Editing a nanobody against kinesin light chain

The target was kinesin light chain from Dikarya, possibly a single domain of it: MANLASTLWQQGKLDEAEELETQVLEARKRVLGPEHPSTLTSMANLASTLWQQGKLDEAEELETQHG

The starting nanobody, numbered sequentially along the chain: DVQLVESGGGLVQAGGSLRVSCAASGRTFFTAAMGWFRQAPGKEREFVAAIILIGSVTYYADSVKGRFTISRDSAKNTVYLQMNSLKPEDTAVYYCAAADRAYADAYYDPSIYDYWGQGTQVTVSS

Here is the predicted structure of the unmutated complex.
């Protein structure tokens, strides 16, 4: 799922990438915990998608909560 | 579209310290990861350090662990490499790199980085 989201992102399918990244993030938070490096990597990728979509406030909120 | 500007390189004696910095421009982009690579004359570019820009997860090459520290400005899109206990073998051009997408298992691979700076020379004299 994570690799597919990066492919969708690179193809410009940002809404699909965001949806998949949200699912991956939720699963990693549950399985690995919110502070696991893989979970934080998923958060960074979701923030990247949100920035590309122009959802700058949402991207900044993710950064502020964890960065 | 995206510009990375390194600064802070120079000449330093062995055992000394130096801090290099990399500023990323452009409020319309977000980098999920940033890193430092270096290239000495006649050698391939090698990984030095990387940081994931959420949660500040850091990675280091074995050759620099305990001597170098990668960090991020709280204003974001600026990263630093603090280099302590420098050795002549640390002499190289240091390149800043940034990636639109982060990959937890490939941070050392230059092919995942989308943007590169022009490099800053660090010279460590014995």
């Amino acid at each position: 799922m994570a690799n597919l989201a990066s492919t969708l992102w690179q193809q410009g399918k940002l809404d699909e990438a965001e949806e998949l990244e949200t699912q991956v993030l939720e699963a990693r938070k549950r399985v690995l915990g919110p502070e696991h490096p893989s979970t934080l990597t998923s958060m960074a990728n979701l923030a990247s998608t949100l920035w590309q979509q122009g959802k700058l406030d949402e991207a900044e909120e993710l950064e502020t909560q964890h960065g | 579209d995206v510009q990375l500007v390194e600064s802070g390189g120079g000449l330093v004696q062995a055992g000394g310290s130096l801090r290099v910095s990399c500023a990323a421009s452009g409020r319309t982009f977000f980098t999920a990861a940033m890193g430092w690579f270096r290239q000495a004359p006649g050698k391939e570019r090698e990984f030095v350090a990387a940081i994931i820009l959420i949660g500040s997860v850091t990675y280091y090459a074995d050759s620099v662990k305990g001597r170098f520290t990668i960090s991020r400005d709280s204003a974001k899109n600026t990263v630093y490499l603090q280099m302590n206990s420098l050795k002549p073998e640390d002499t190289a051009v240091y390149y800043c790199a940034a990636a639109d997408r982060a990959y937890a298992d490939a941070y050392y691979d230059p092919s995942i980085y989308d943007y590169w700076g022009q490099g800053t020379q660090v010279t460590v004299s014995s």

Nothing was measured in the lab; all structures and effects on binding were predicted by a model.

Round 1 made I54F+R101P+A104I, and the binder was predicted to bind less readily than the starting design. The variant could not be placed reliably on the target. In the starting binder, Ile54 of CDR2 lay against the target's Met43, Ala44, Leu62, Glu63 and His66, and Ala104 of CDR3 against Thr41. Binder Arg101 rested on the target's Trp9, hydrogen-bonded to Ser6, Asn45 and Thr49, and formed a salt bridge with Glu21. Proline cannot make those polar contacts and constrains the backbone, though any of the edits could have contributed. The starting design remained the current lead.

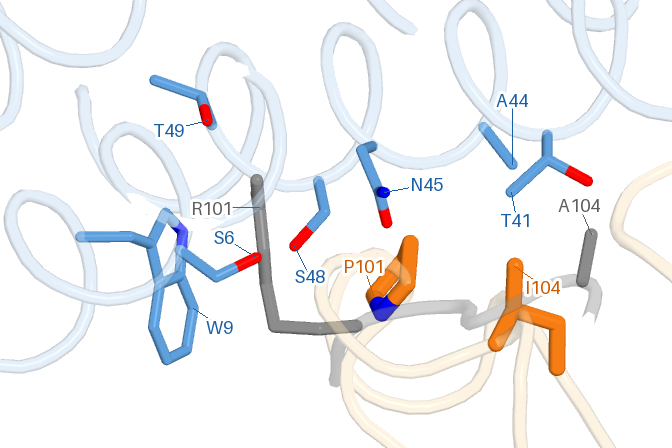
R101P and A104I, laid onto the earlier pose near target Trp9, Thr41 and Asn45, with old side chains gray, new ones orange and target residues blue. The close-ups each come from a single predicted structure, whose polar contacts are dashed; the text follows the consensus of the predictions, so the two can differ.

In round 2, S56D+R101I+A104T was predicted to bind better than the current lead. Binder Ile101 gave up the arginine's hydrogen bonds and salt bridge and packed against the target's Ala2, Trp9 and Asn45. Nearby, binder Tyr103 shifted from the target's Ser6 to Ala2 and Asn3. Thr104 only grazed the target's Ser38 and Thr41, and position 56 in CDR2 made no lasting contact before or after. A nonpolar side chain may suit the Trp9 surface because it avoids the cost of stripping water from a charge, although the gain belonged to the set. All three edits were carried forward.

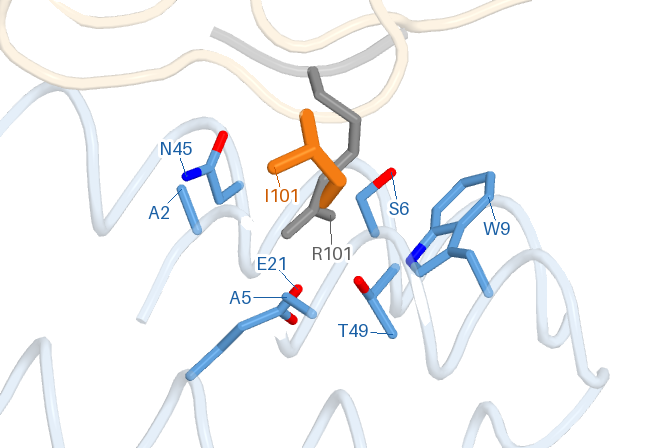
R101I beside target Ala2, Trp9, Glu21 and Asn45.

With F29L+T31L in round 3, the modelled binder held the target less firmly. In CDR1, Leu29 settled against the target's Trp51, which Phe29 had only brushed, while Leu31 lost the threonine's faint contact with target Ser48. Binder Arg27 and Phe30 even gained hydrogen bonds, so the contacts did not explain the loss. Both edits were dropped.

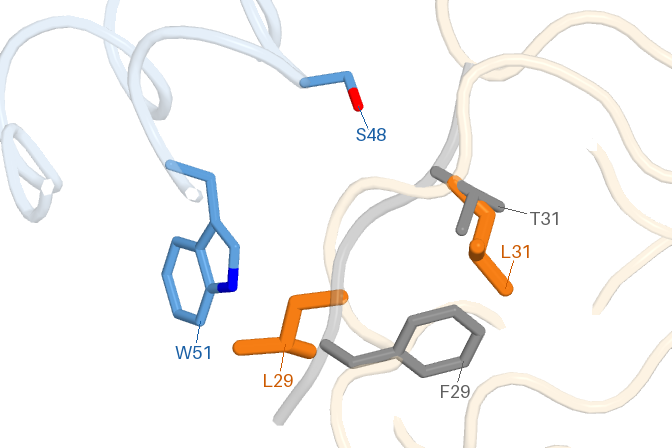
F29L and T31L with target Ser48 and Trp51.

Round 4 tried Y59R+I101V, and the predicted outcome was a loss of affinity. Binder position 59 in CDR2 only skimmed the target's Pro37 with either side chain. Val101, a carbon shorter than isoleucine, kept the target's Trp9 and met Ala5 but no longer reached Ala2 or Asn45. It probably filled the site less well, though the added charge at 59 may also have mattered. The current lead was unchanged.

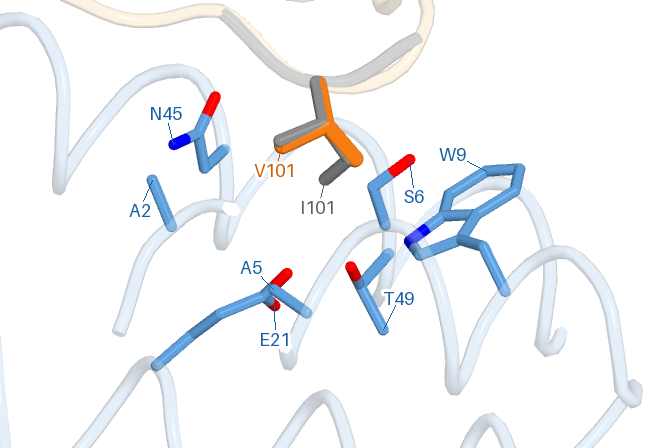
I101V near target Ala2, Ala5, Trp9 and Asn45.

In round 5, I54F+I101G+A102G made the binder bind far worse in the model, and no dependable pose emerged. Glycine at binder position 101 removed the side chain that had covered the target's Trp9. Consecutive glycines probably also loosened the loop where binder Ala102 hydrogen-bonded through its backbone to target Asn45. Phe54 may have been too bulky beside the target's Met43 and Ala44. The edits were discarded.

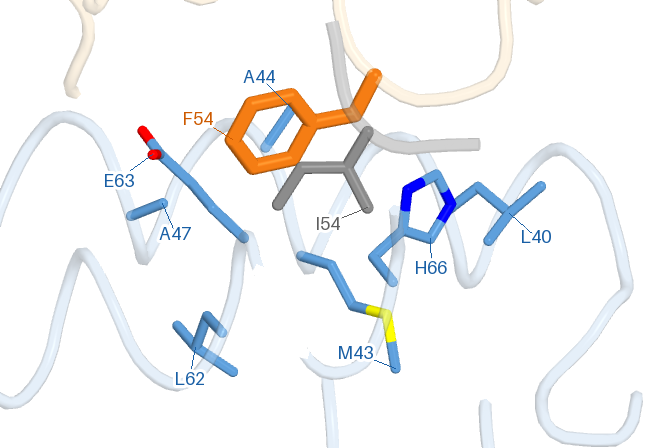
I54F among target Met43, Ala44, Leu62 and Glu63.

Round 6 brought F29M+F30Q, and the binder was now expected to bind more readily. Binder Phe30 had spread over the target's Ala47, Ser48, Trp51 and Glu63, whereas Gln30 rested on Trp51 alone. Met29 lost the phenylalanine's light touch on Trp51. A flexible, polar glutamine may suit this partly polar patch, but the reduced contacts offered no clear explanation. The pair joined the current lead.

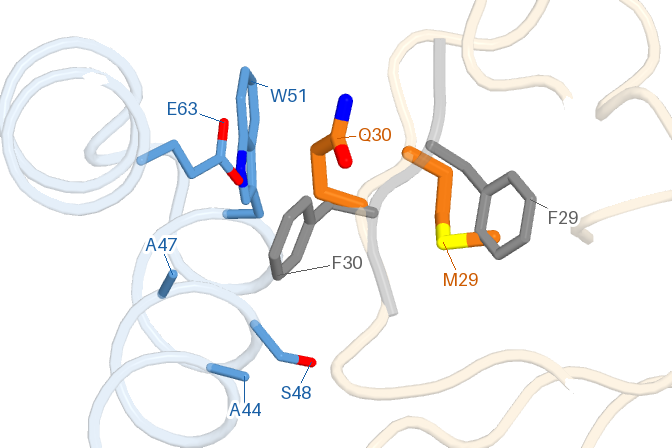
F30Q and F29M near target Ala47, Ser48, Trp51 and Glu63.

Against the current lead, round 7's Q30D+G55L+Y103L was computed to bind far worse, with no trustworthy pose. Asp30 put a short, charged side chain where the binder had met the target's Trp51. Leu55 added bulk where glycine had passed close to target Leu40 and His66. Leu103 lacked the ring and hydroxyl of the tyrosine, which had packed on the target's Ala2 and Asn3 and hydrogen-bonded to Asn3. Each was a plausible cause, and none was kept.

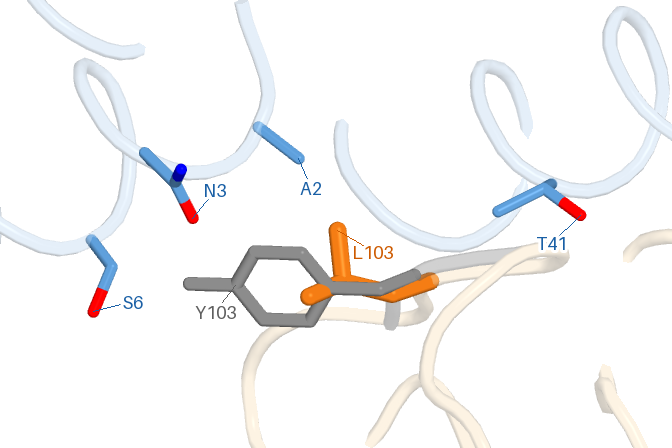
Y103L, laid onto the earlier pose, with target Ala2, Asn3 and Ser6.

With Y59I+D100Y+Y103F in round 8, the binder was predicted to hold the target much less firmly. Binder Phe103 lay against the target's Ala2, Asn3 and Ser6 but lost the hydrogen bond to Asn3. Tyr100 kept the aspartate's contact with target Trp9 and its backbone hydrogen bond to Ser48, while Ile59 lost touch with Pro37. Despite new contacts elsewhere, binder Ile101 left the target's Ala2 and Thr104 left Thr41, suggesting that CDR3 sat less well. The current lead stood.

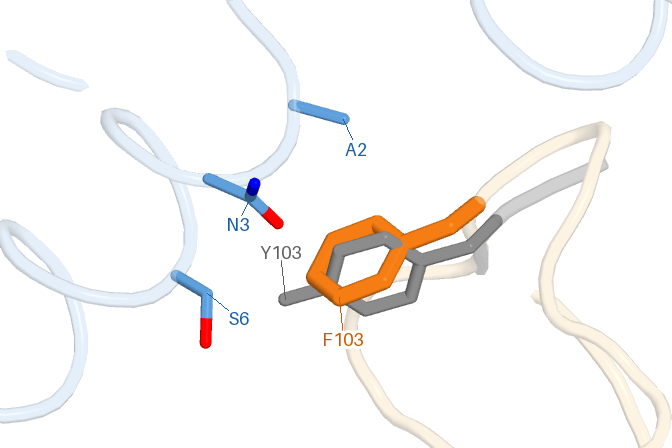
Y103F beside target Ala2, Asn3 and Ser6.

For round 9, T31Q+I101V+T104P, the prediction was a large loss of affinity. Binder Gln31 grazed the target's Ser48 as threonine had, and Pro104 kept the packing on Ser38 and Thr41 that Thr104 showed in the current lead. Val101 touched the target's Ala5, Ser6 and Trp9 but again fell short of Ala2 and Asn45. That shorter reach, or proline's restriction of the loop, may have been responsible. The edits were set aside.

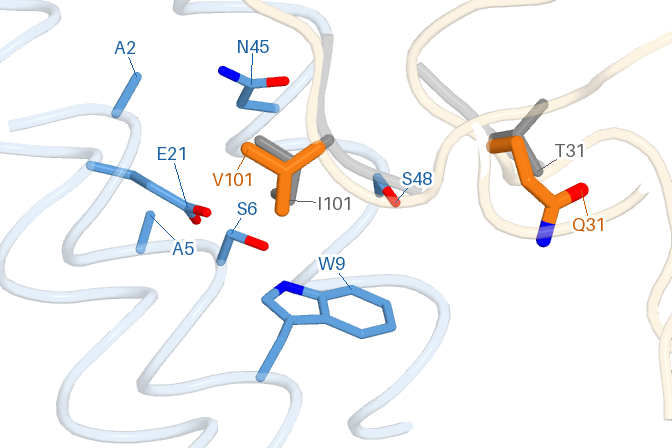
I101V and T31Q near target Trp9, Asn45 and Ser48.

Round 10's V57L+D100L made the modelled binding far worse. Both leucines kept their predecessors' contacts, Leu57 in CDR2 with the target's Pro37 and Leu40, and Leu100 with Trp9 and Ser48. Yet binder Ile101 again lost the target's Ala2, and Thr104 lost Thr41. The same had happened with Tyr100, so the aspartate may have helped set the shape of CDR3. Neither edit was retained.

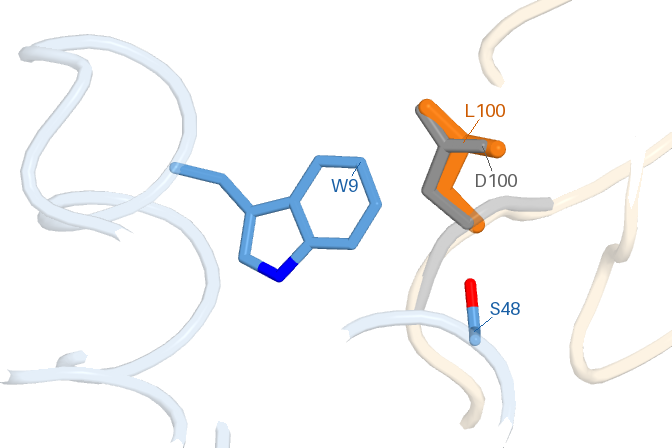
D100L with target Trp9 and Ser48.

After Q30I+I52F+Y103I in round 11, the binder was expected to bind much less readily, and its position on the target was uncertain. Binder Ile52 in CDR2 had sat just within reach of the target's Leu40, Thr41 and Ala44, perhaps leaving too little room for phenylalanine. Ile103 could not hydrogen-bond to target Asn3 as tyrosine had, and Ile30 put a stiffer, branched side chain at the Trp51 contact. Their effects could not be separated, and all were dropped.

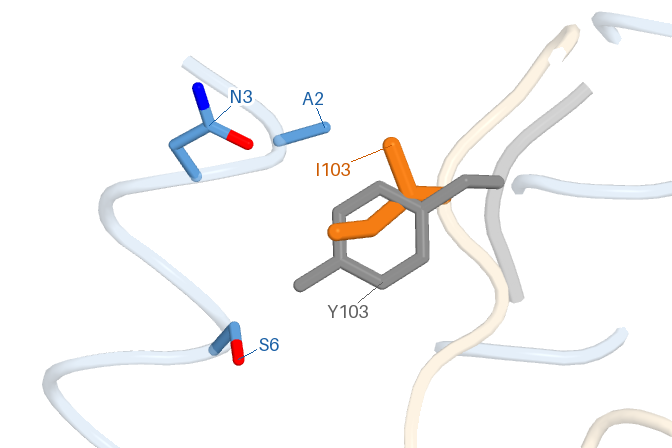
Y103I near target Ala2, Asn3 and Ser6.

Compared with the current lead, T28H+I101A+T104S in round 12 was predicted to bind far worse and gave no reliable pose. Binder Thr28 in CDR1 had made no lasting contact. The other edits trimmed side chains that had, Ile101 against the target's Ala2, Ala5, Trp9 and Asn45, and Thr104 against Ser38 and Thr41. Lost packing was the likeliest reason. The current lead stayed.

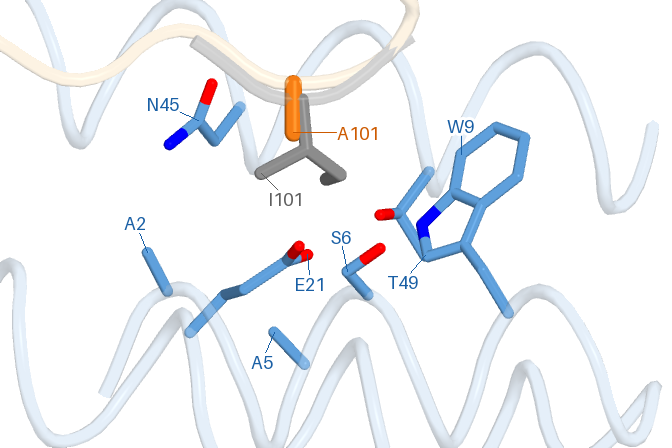
I101A with target Ala2, Ala5, Trp9 and Asn45.

With V57E+D100H in round 13, the binder held the target less firmly in the model. Binder Glu57 kept the target's Pro37 but lost Leu40, as might be expected of a charge on a nonpolar patch. His100 preserved the contacts with target Trp9 and Ser48, and binder Ile52 moved against Thr41. Since the hydrogen bond at 100 came from the backbone, its survival said little about whether the side chain suited the loop. The pair was discarded.

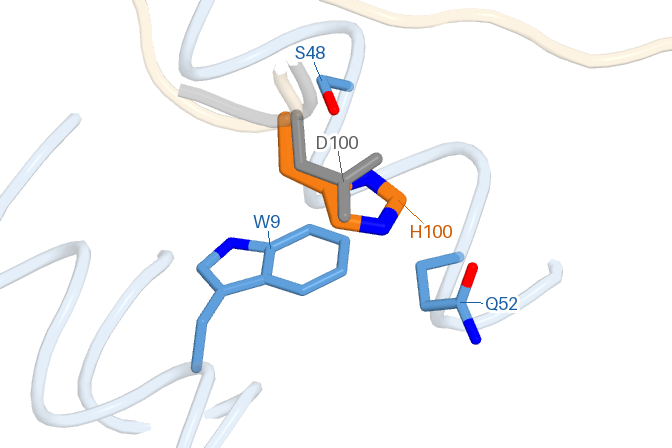
D100H near target Trp9, Ser48 and Gln52.

Round 14 tested I52P alone, and the computed result was a large loss of affinity. Binder Pro52 lost the isoleucine's light contacts with the target's Leu40, Thr41 and Ala44. Binder Val57 also came away from Pro37 and Leu40, and Thr104 from Thr41, although Leu53 and Tyr107 gained contacts. Ile52 therefore seemed to support the surrounding loops in a way proline could not, and it was retained.

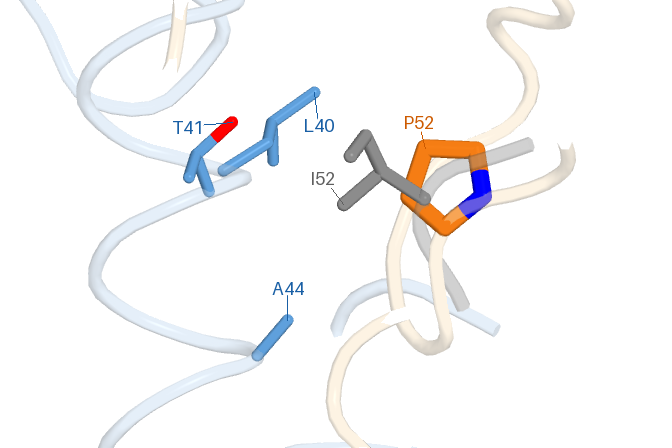
I52P with target Leu40, Thr41 and Ala44.

In round 15, L53R made the binder's predicted binding better. Binder Leu53 in CDR2 had only brushed the target's Ala44, and Arg53 did the same while also approaching Glu63. No salt bridge appeared, but a positive charge near that glutamate may have added a longer-range attraction. The edit entered the current lead.

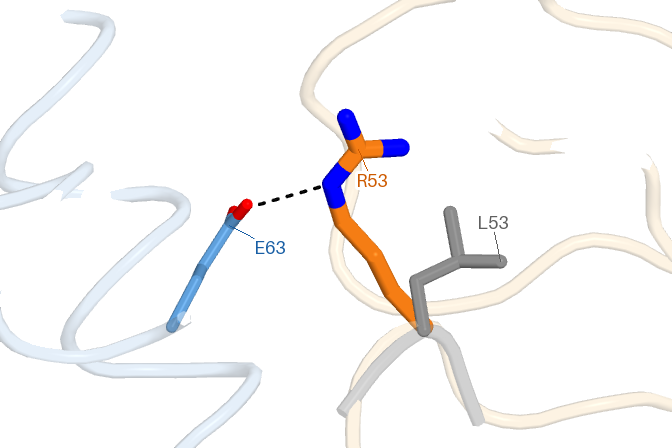
L53R near target Glu63.

Round 16 introduced T31V+I101V+A102W, and the binder was predicted to bind far less readily, without a dependable pose. Tryptophan was probably too large for binder position 102, whose backbone lay close enough to hydrogen-bond to the target's Asn45. Val101 again shortened the side chain on target Trp9 and Asn45, and Val31 removed a hydroxyl near Ser48. None was carried forward.

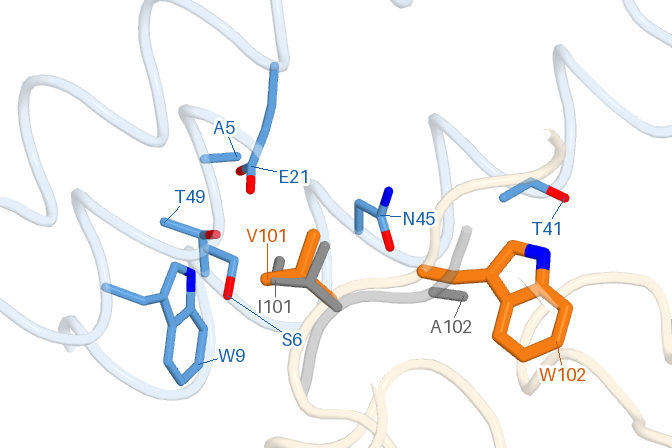
I101V and A102W near target Trp9, Thr41 and Asn45.

Relative to the current lead, A102G in round 17 was computed to bind far worse. Binder Gly102 kept the backbone hydrogen bond to the target's Asn45. Elsewhere, binder Arg27 lost its hydrogen bond to the backbone of target Ser48, while Gln30 gained one with Ser48 and Arg53 packed against Glu63. These exchanges hardly explained so large a loss, and alanine's methyl group may instead have steadied CDR3. Ala102 stayed.

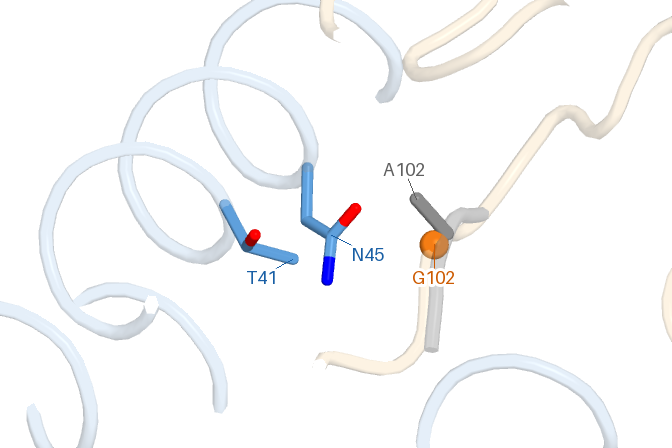
A102G with target Thr41 and Asn45.

With R27F+T104V in round 18, the binder was expected to hold the target much less firmly, and it could not be placed reliably. In the current lead, Arg27 of CDR1 lay against the target's Trp9 and Gln52 and hydrogen-bonded to Ser48 and Gln52. Phenylalanine could not supply those bonds, and binder Val104 removed a hydroxyl beside target Ser38 and Thr41. Both edits probably suited their polar surroundings poorly, and both were dropped.

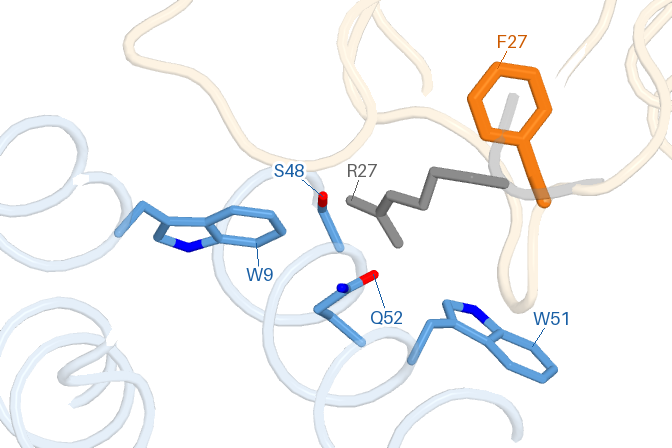
R27F, laid onto the earlier pose, with target Trp9, Ser48 and Gln52.

Round 19 made I54S+G55D, for a large predicted loss of affinity and no trustworthy pose. Serine offered little to replace binder Ile54's packing on the target's Met43, Ala44, Glu63 and His66. Asp55 added bulk and charge near target Leu40 and His66, where the binder may need glycine's small size or backbone freedom. The current lead was unchanged.

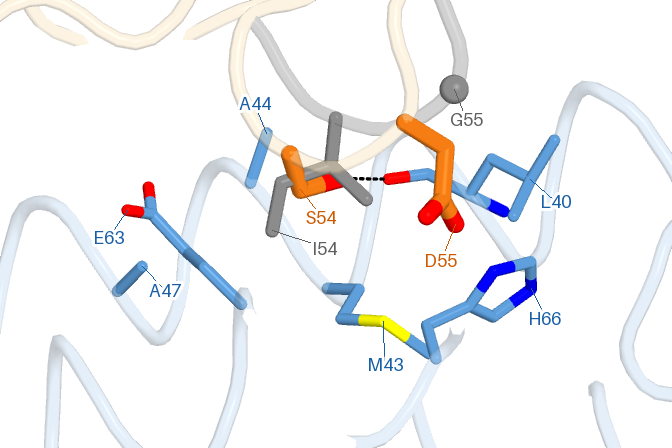
I54S and G55D near target Leu40, Met43, Ala44, Glu63 and His66.

The best design was the one from round 15, carrying F29M+F30Q+L53R+S56D+R101I+A104T. It had a confidently modelled interface and was predicted to bind far better than the start.

Its sequence: DVQLVESGGGLVQAGGSLRVSCAASGRTMQTAAMGWFRQAPGKEREFVAAIIRIGDVTYYADSVKGRFTISRDSAKNTVYLQMNSLKPEDTAVYYCAAADIAYTDAYYDPSIYDYWGQGTQVTVSS

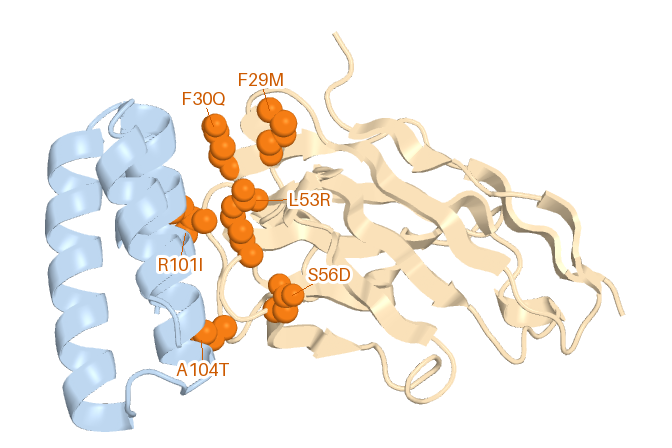
The final complex, with the target pale blue, the binder pale orange and side chains that differ from the start as orange spheres.

The predictions favored a binder whose CDR3 covered the target's Trp9 and Asn45, with isoleucine at 101 and alanine at 102 presenting its backbone to Asn45. Around them, they favored Asp100 at the target's Trp9 and Ser48, Tyr103 offering a ring and hydroxyl near Asn3 and Ser6, and a small, polar Thr104 against Ser38 and Thr41. In CDR1, the preferred design had Arg27 hydrogen-bonding to the target's Ser48 and Gln52, Gln30 on Trp51, and Ala32 against Ala44 and Asn45. In CDR2, it had medium-sized nonpolar side chains, Ile54 on the target's Met43 and Ala44 and Val57 on Pro37 and Leu40, with Ile52 in support and a positive Arg53 near Glu63.

The clearest things to avoid were proline at binder position 52 and glycine at 102, each tested alone. Less certainly, because they came with other edits, the predictions disfavored shrinking Ile101, replacing Asp100 or Ile54, adding a side chain at Gly55, and removing the hydrogen-bonding groups of Arg27 or Tyr103. Extra contacts alone did not bring better predicted binding, and edits that seemed to disturb the loops fared poorly even when their own contacts survived.